A nanobody edited step by step against NEDD8

The target is the ubiquitin-like protein NEDD8, and the binder is a nanobody.

Target, NEDD8: MLIKVKTLTGKEIEIDIDPTDKIQRIKERVEEKEGIPPSQQRLIFGGKQMGDDKPASEYSIEGGSVLHLVLALRGGL

Starting nanobody, the first baseline: QVQLQESGGGLVQAGGSLRLSCVASGRTSSDDIMVWFRQAPGKERKFVAAIDGDVTGYAESVKGRFTISRDNAKNTVHLQMNSLKPEDTAVYYCHSWNPSTFEQYWGKGTQVTVSS

Co-folded model of the target and the binder:
């Protein structure tokens, strides 16, 4: 399924994932396109930060979903 | 109403160093995350470095060579660039991003050219 990540520069990038893919996989795809290491990424969907080891389906991510990328230098944002 | 102005770019030989500065004016906040991006000709803007309070982050391609720092008393962010490579040639942009309001501000950029 194709999802979108809204980046720090305001653009949306498309990422093709399976519902069983972990959130970490999404962060790896973002690194390939944006250069931000996964450890510095926070992905937010539905107002919730998502755990790296969880599948996308746990957060009800579907085709056409838009995730928000924020920079996570300090924990707990 | 926030304005960011970069300076310190120029032409330098490979292996050399440059120090970029970004001065913020207007209603800037020390709580903003300050970010350096760069854009090579014909390419998209790419993340370089960021600072949030005392915590820093770097793109892998610059880790160990570049250092970001912030002087809150002068509303200035610096990017010290050492061991420069031709691949570092780009326009460098200062970016201010508020993580609570998502307000964003961009500088006009400063050219860095690294000759082989």
């Amino acid at each position: 399924m194709l999802i979108k990540v809204k980046t720090l520069t305001g653009k949306e990038i498309e990422i093709d994932i399976d519902p069983t893919d972990k959130i970490q996989r999404i962060k790896e795809r973002v690194e390939e396109k944006e250069g931000i290491p996964p450890s510095q990424q926070r992905l937010i969907f539905g107002g919730k930060q998502m755990g790296d080891d969880k599948p996308a389906s746990e957060y009800s991510i579907e085709g056409g979903s838009v995730l928000h990328l924020v920079l996570a230098l300090r924990g707990g944002l | 109403q926030v304005q960011l102005q970069e300076s310190g770019g120029g032409l330098v030989q490979a292996g050399g160093s440059l120090r970029l500065s970004c001065v913020a004016s207007g209603r800037t906040s020390s709580d903003d995350i300050m970010v350096w991006f760069r854009q090579a000709p014909g390419k998209e803007r790419k993340f370089v470095a960021a600072i949030d309070g005392d915590v820093t982050g770097y793109a892998e391609s610059v880790k160990g060579r570049f250092t970001i720092s912030r002087d809150n008393a002068k509303n200035t962010v610096h990017l010290q660039m050492n061991s420069l490579k031709p691949e570092d040639t780009a326009v460098y942009y200062c970016h201010s991003w508020n993580p609570s309001t998502f307000e964003q501000y961009w500088g006009k950029g400063t050219q860095v050219t690294v000759s082989s």

Every structure and every effect described here was computed, by comparing how a structure prediction model rated each interface, and nothing was measured.

The first step combined I33T and V35A, both in CDR1 of the nanobody. Predicted affinity was lower, so the baseline stayed as it was. In the baseline, I33 and V35 each made only slight contact with L71 of the target. The variant's pose was too uncertain for its new contacts to be read. Threonine is more polar than isoleucine, and alanine is smaller than valine, so both edits probably offered less nonpolar surface to a leucine. The two were made together, and their shares cannot be separated.

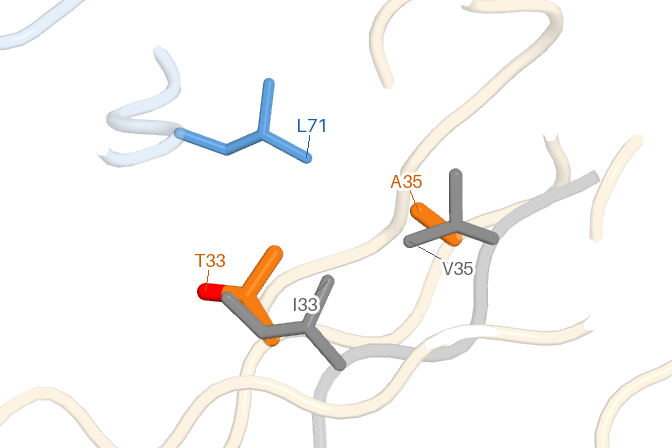
Close-up of I33T and V35A near L71 of NEDD8, with the old side chains in gray, the new ones in orange and the target's residue in blue. The close-ups each come from a single predicted structure, whose polar contacts are dashed; the text counts only contacts that most of the models share.

The next step paired D52S in CDR2 with Q104N in CDR3. Predicted affinity was again lower, and neither edit was kept. D52 had packed against the target's L73 and R74 and formed a salt bridge with R74, while Q104 had only grazed L8. The model did not settle on a dependable pose for the variant. Serine is shorter than aspartate and carries no charge, so it could not have replaced the salt bridge. That may account for part of the drop, though Q104N was present too.

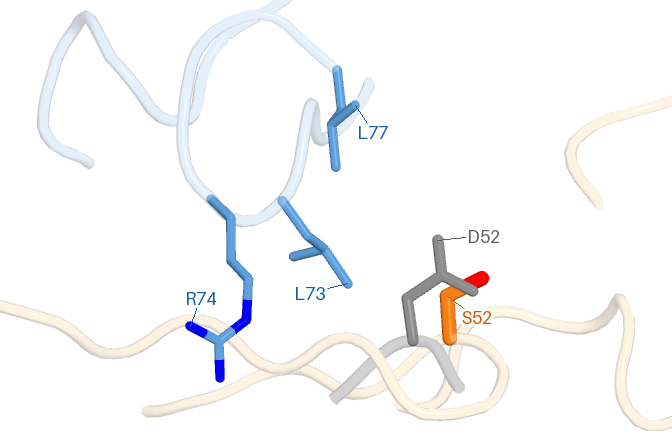
Close-up of D52S near L73, R74 and L77 of NEDD8.

Two CDR3 edits followed, H95M and W97H. Predicted affinity was higher, and both were carried into a new baseline. H95 had barely reached the target's L8, whereas M95 packed against it. W97 had packed on V70; H97 packed on L8, V70 and L71, and its side chain also hydrogen-bonded to the backbone of L71. Elsewhere, the binder's P99 now packed on V70 and F102 on H68, while the backbone hydrogen bond from Y58 to Q40 was lost. Methionine is nonpolar and suits a leucine, and histidine can hydrogen-bond while still packing, which probably helped. How much each edit gave is unknown.

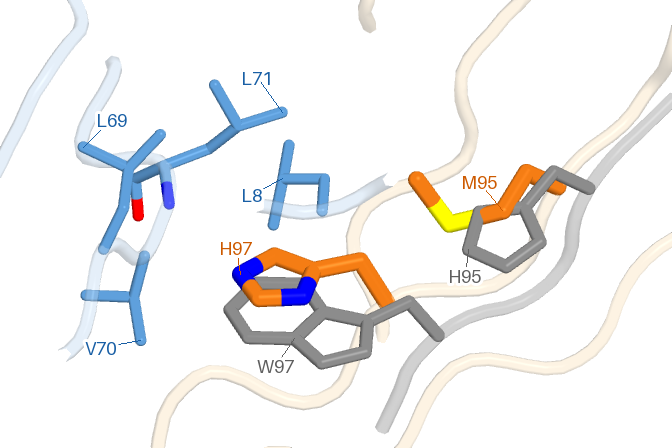
Close-up of H95M and W97H near L8, L69, V70 and L71 of NEDD8.

The step after that tried A50P with A59T, both in CDR2. Predicted affinity was essentially unchanged, so the baseline was retained. Residue 50 packed on the target's L73 both as alanine and as proline. A59 had only brushed G35, while the side chain of T59 hydrogen-bonded to G35's backbone. Around them, I33 gained packing on L73 and F47 gained packing on L71, but V35 lost its contact with L71, K46 its contact with E34, and F47 a backbone hydrogen bond with E34. These gains and losses may have offset one another.

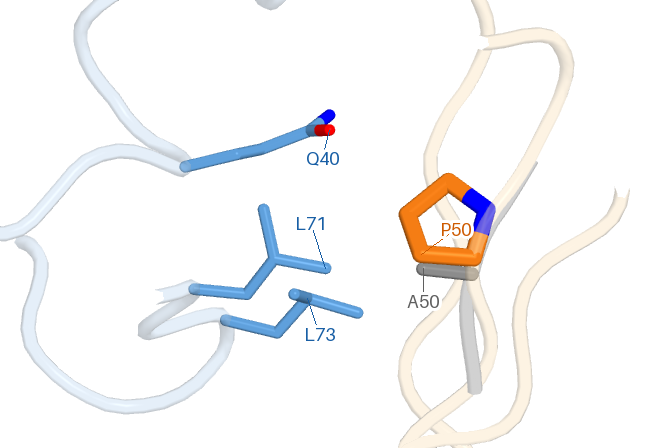
Close-up of A50P near Q40, L71 and L73 of NEDD8.

A50P then returned alongside G53D, also in CDR2, and F102M in CDR3. This time predicted affinity was higher, and all three edits entered the baseline. P50 again packed on L73, and the same shifts appeared around I33, V35, K46 and F47 as in the step before. D53 only grazed the target's R74, much as G53 had. F102 had packed on I44, H68 and V70; M102 kept the first two and lost V70. Methionine, like phenylalanine, is nonpolar, which probably let it keep company with I44. The listed contacts do not explain the gain, and no single edit can claim it.

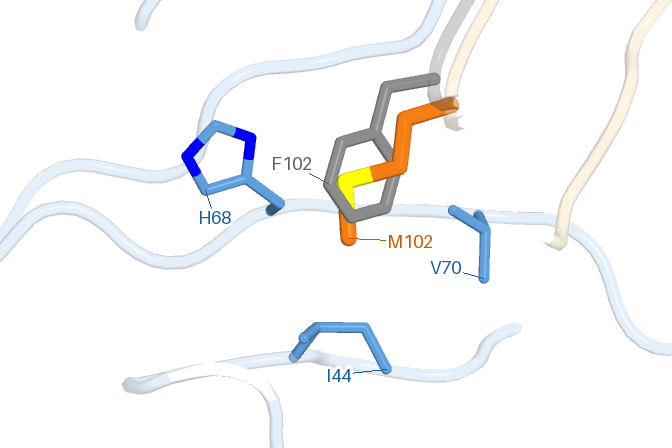
Close-up of F102M near I44, H68 and V70 of NEDD8.

A59T was also tried again, now with Q104G in CDR3. Predicted affinity was higher, and both edits were kept. T59 once more used its side chain to hydrogen-bond to the backbone of the target's G35, something alanine has no polar group to do. Q104 had touched L8 only lightly, and G104 had no lasting contact with the target. The new hydrogen bond is a likely contributor, but the same bond had brought no gain beside A50P alone, so Q104G may matter as well.

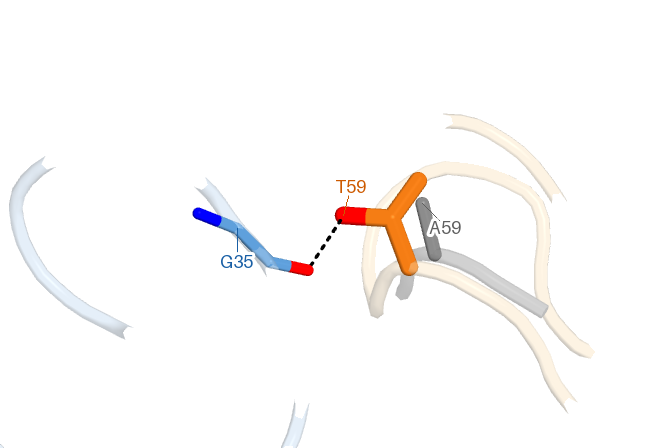
Close-up of A59T near G35 of NEDD8.

Next came P50S with I51Y, neighbors in CDR2. Predicted affinity was far lower, and the baseline stood. S50 still packed on the target's L73, as P50 had, so that contact was not what went missing. I51 had made slight contact with L73, and Y51 made none that lasted. D52 also lost its packing on L73 and its backbone hydrogen bond to R74. Tyrosine is much bulkier than isoleucine and may have disturbed this stretch of the loop, though the pairing leaves that unproven.

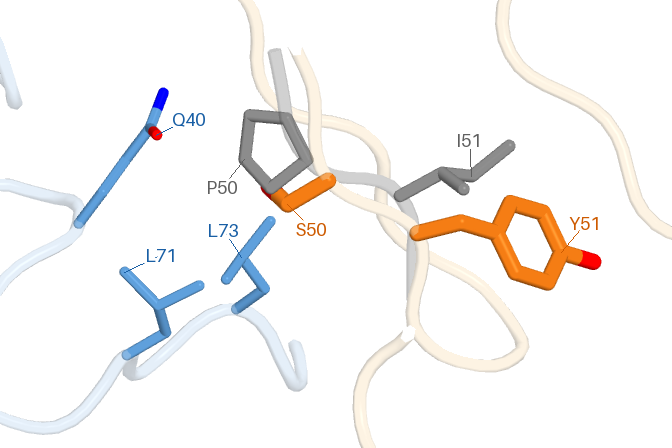
Close-up of P50S and I51Y near Q40, L71 and L73 of NEDD8.

The following step joined D52A to G57R, again in CDR2. Predicted affinity was far lower, and neither edit was adopted. In the baseline, D52 packed on L73 and R74, formed a salt bridge with R74 and made a backbone hydrogen bond to it. A52 kept only the packing on L73. R57 packed on Q40 and L73, where G57 had merely brushed Q40. The side-chain hydrogen bonds from K46 to the backbone of K33 and from T59 to the backbone of G35 both vanished. Alanine is probably too short to hold on to R74, but the part played by G57R is unknown.

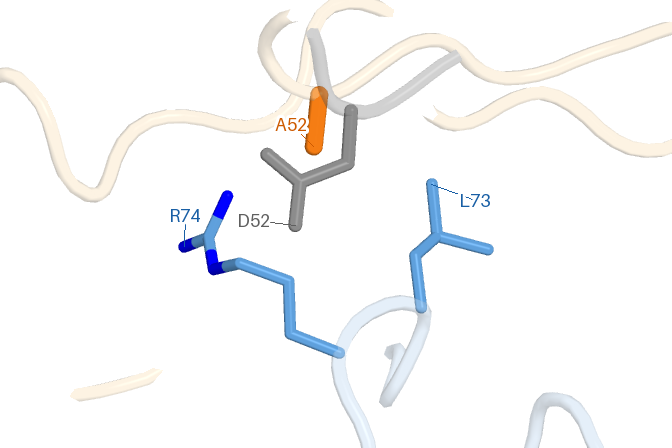
Close-up of D52A near L73 and R74 of NEDD8.

D53E, Y58Q and P99A were then made together, the first two in CDR2 and the third in CDR3. Predicted affinity was far lower, and the baseline did not change. D53 had by now formed a salt bridge with the target's R74, while E53 had no stable contact. Y58 had lightly touched P37 and Q40, and Q58 touched neither. A99 still packed on V70, as P99 had. P50 and D52 both lost their packing on L73, and K46 its hydrogen bond to the backbone of K33. Losing a pair of opposite charges may have contributed, but the three edits cannot be told apart.

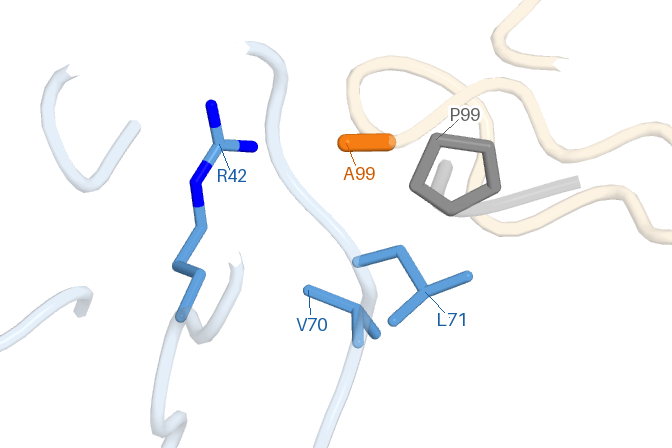
Close-up of P99A near R42, V70 and L71 of NEDD8.

Another threefold change put I33Y in CDR1, Y58I in CDR2 and P99I in CDR3. Predicted affinity was far lower, and the baseline was held. I33 had packed on the target's L71 and L73, Y58 had lightly touched P37 and Q40, and P99 had packed on V70. The variant's own contacts are unknown, because its predicted pose was not reliable. Tyrosine is larger and more polar than isoleucine, so it may have suited the two leucines less well, but any of the three edits could have done the harm.

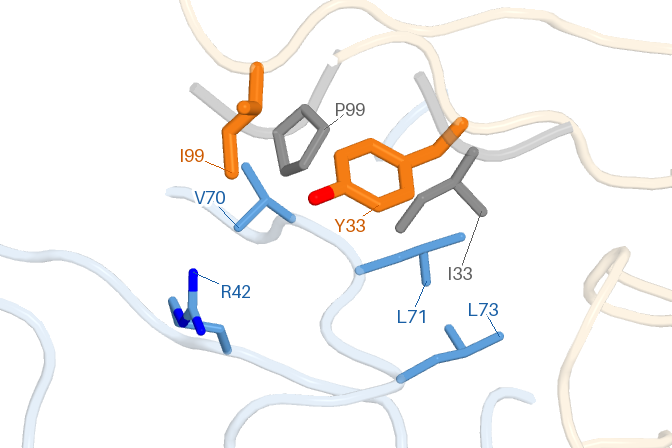
Close-up of I33Y and P99I near R42, V70, L71 and L73 of NEDD8, with the variant laid onto the earlier design's pose.

D52N, T59D and P99N were the next set, spread over CDR2 and CDR3. Predicted affinity was far lower, and none was carried forward. The baseline had D52 packed on L73 and R74 with a salt bridge to R74, T59 hydrogen-bonded through its side chain to the backbone of G35, and P99 packed on V70. No trustworthy placement emerged for the variant. Asparagine is close to aspartate in size but uncharged, so it could not form the salt bridge. Whether that, T59D or P99N mattered most is unresolved.

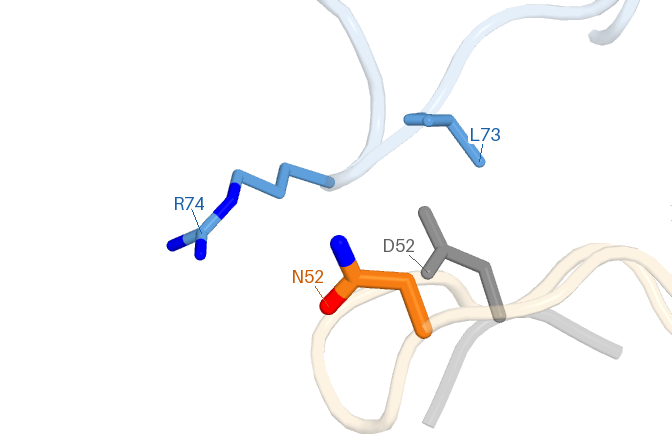
Close-up of D52N near L73 and R74 of NEDD8.

The step that followed set P50W in CDR2 beside P99A in CDR3. Predicted affinity was far lower, and the baseline was unchanged. P50 had packed on the target's L73 and P99 on V70. The prediction for the variant was too unsure to show what replaced those contacts. Tryptophan is far larger than proline and may not have fitted beside L73. P99A had already appeared in a much weaker predicted design, so it could share the blame.

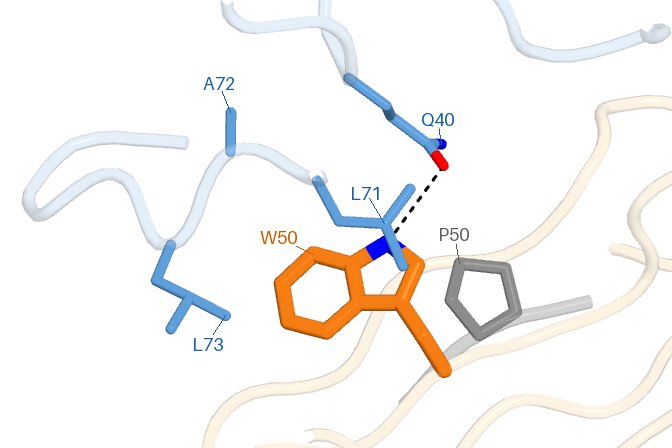
Close-up of P50W near Q40, L71, A72 and L73 of NEDD8.

Two CDR2 aspartates were changed next, by D52L and D54P. Predicted affinity was far lower, and both edits were dropped. D52 and D54 had each formed a salt bridge with the target's R74, and D52 had also packed on L73 and R74. The variant's binding pose could not be modelled with confidence. Leucine and proline are both uncharged and nonpolar, so the edits left R74 without either partner, a plausible reason for the fall.

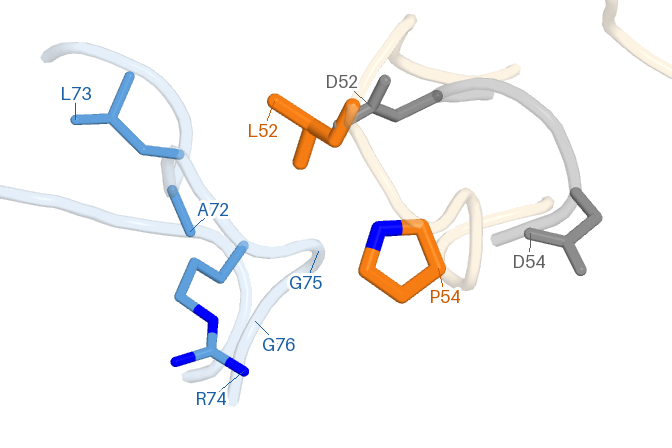
Close-up of D52L and D54P near A72, L73, R74, G75 and G76 of NEDD8.

Position 52 changed again in D52Q, this time with D32L in CDR1. Predicted affinity was higher, and both edits joined the baseline. Residue 32 had no lasting contact with the target before or after. Q52 gave up the salt bridge and the backbone hydrogen bond to R74, yet still packed on L73 and R74. F47 gained packing on G35, and the backbone of T56 gained a hydrogen bond to Q40. Glutamine is longer than aspartate and still polar, which may help it stay against R74 without a charge. A negative charge at 52 is therefore not essential in these predictions, although D32L may have added something the contacts do not show.

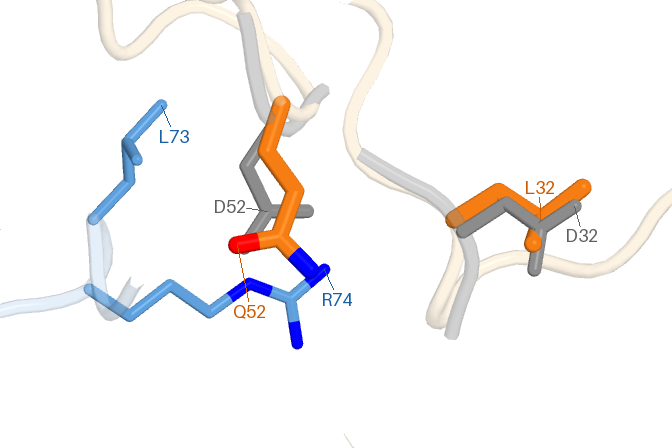
Close-up of D32L and D52Q near L73 and R74 of NEDD8.

D53E was then combined with T59Q, also in CDR2, and P99I in CDR3. Predicted affinity was far lower, and the baseline remained. E53 kept the salt bridge with the target's R74, so loss of that pairing does not explain the result. Q59 only skimmed G35, where T59 had hydrogen-bonded to its backbone. I99 made light contact with R42, V70 and L71 in place of P99's firmer packing on V70. F47 also lost its packing on P37, and T56 its backbone hydrogen bond to Q40. Weaker contact at 59 and 99 probably contributed, in unknown proportion.

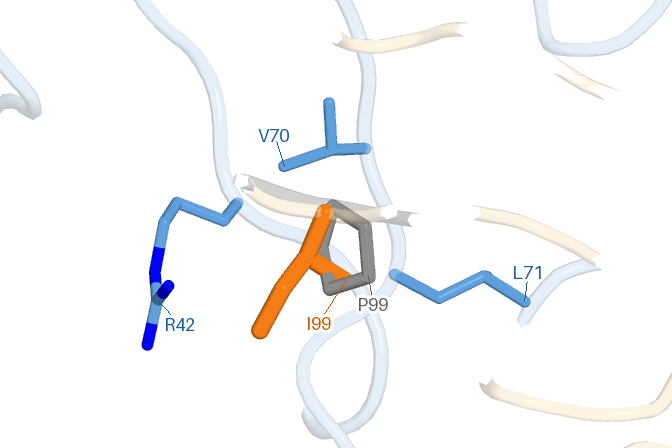
Close-up of P99I near R42, V70 and L71 of NEDD8.

T56G, G57P and T59R made up another CDR2 set. Predicted affinity was far lower, and the baseline was kept. T56 had made a backbone hydrogen bond to the target's Q40; G56 only grazed Q40 and L73, while the backbone of P57 formed a hydrogen bond to Q40 instead. R59 lightly touched E34 and G35 without T59's hydrogen bond to G35. F47 lost its packing on P37 and L71, and V55 its packing on L73. Arginine is much larger than threonine and may have crowded this spot, though the other two edits altered the same loop.

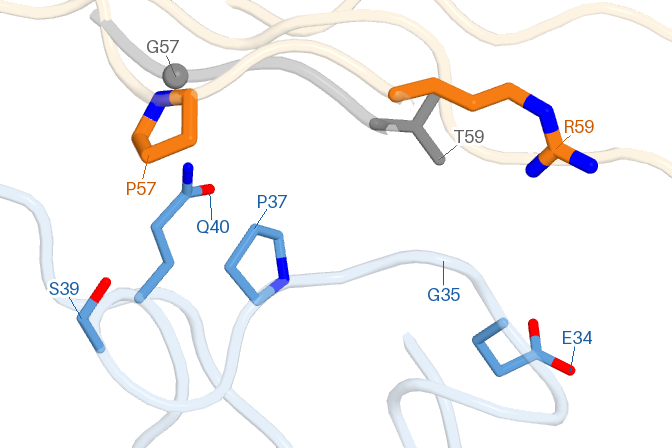
Close-up of G57P and T59R near E34, G35, P37, S39 and Q40 of NEDD8.

The best design overall was therefore the baseline set by D32L and D52Q, which also carries A50P, G53D, A59T, H95M, W97H, F102M and Q104G. Its predicted affinity was far higher than that of the starting nanobody.

Final nanobody: QVQLQESGGGLVQAGGSLRLSCVASGRTSSDLIMVWFRQAPGKERKFVAPIQDDVTGYTESVKGRFTISRDNAKNTVHLQMNSLKPEDTAVYYCMSHNPSTMEGYWGKGTQVTVSS

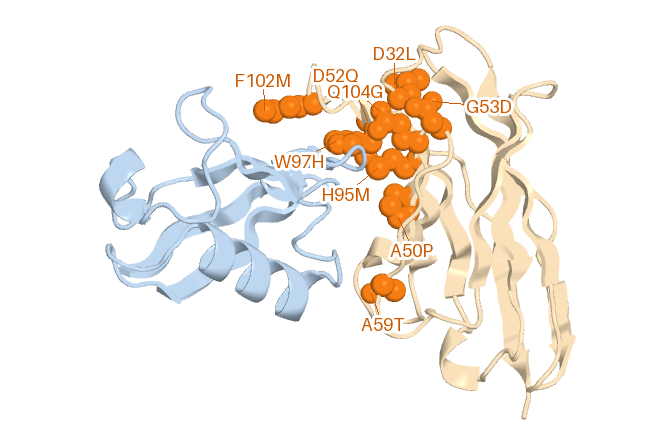
The whole final complex, with NEDD8 in pale blue, the nanobody in pale orange and the side chains that differ from the start as orange spheres.

What the predictions favor is a binder that covers two neighboring areas of NEDD8. The first is the largely nonpolar surface of L8, I44, H68, V70 and L71, met from CDR3. Here they favor nonpolar side chains at 95 and 102, both methionine in the final design, and at 97 a histidine that packs and hydrogen-bonds. Proline at 99 looks worth keeping, since every set that replaced it, with alanine, isoleucine or asparagine, fell far, though always alongside other edits.

The second area is L73 and R74, met mainly from CDR2. Position 50 favors proline over serine or tryptophan, and position 33, in CDR1, favors isoleucine over threonine or tyrosine. Position 52 seems to need a polar side chain that stays packed against R74: glutamine did well, while serine, alanine, asparagine and leucine all appeared in weaker predicted designs. Aspartate at 53 can pair with R74, and glutamate there did poorly in both sets that held it, even when it kept the charge pair. Threonine at 59 suits the backbone of G35, whereas aspartate, glutamine and arginine each came with a large predicted loss.

The framework contributes too, through F37 and W106 near T9, E44 paired with K11, K46 on the backbone of K33, and F47 across G35, I36, P37 and L71. None of these was edited, so their importance is inferred from contacts alone. The predictions advise against bulky replacements at 50 and 59 and against disturbing 56 to 58. Because every step joined at least two edits, these preferences remain provisional until each change is tried singly.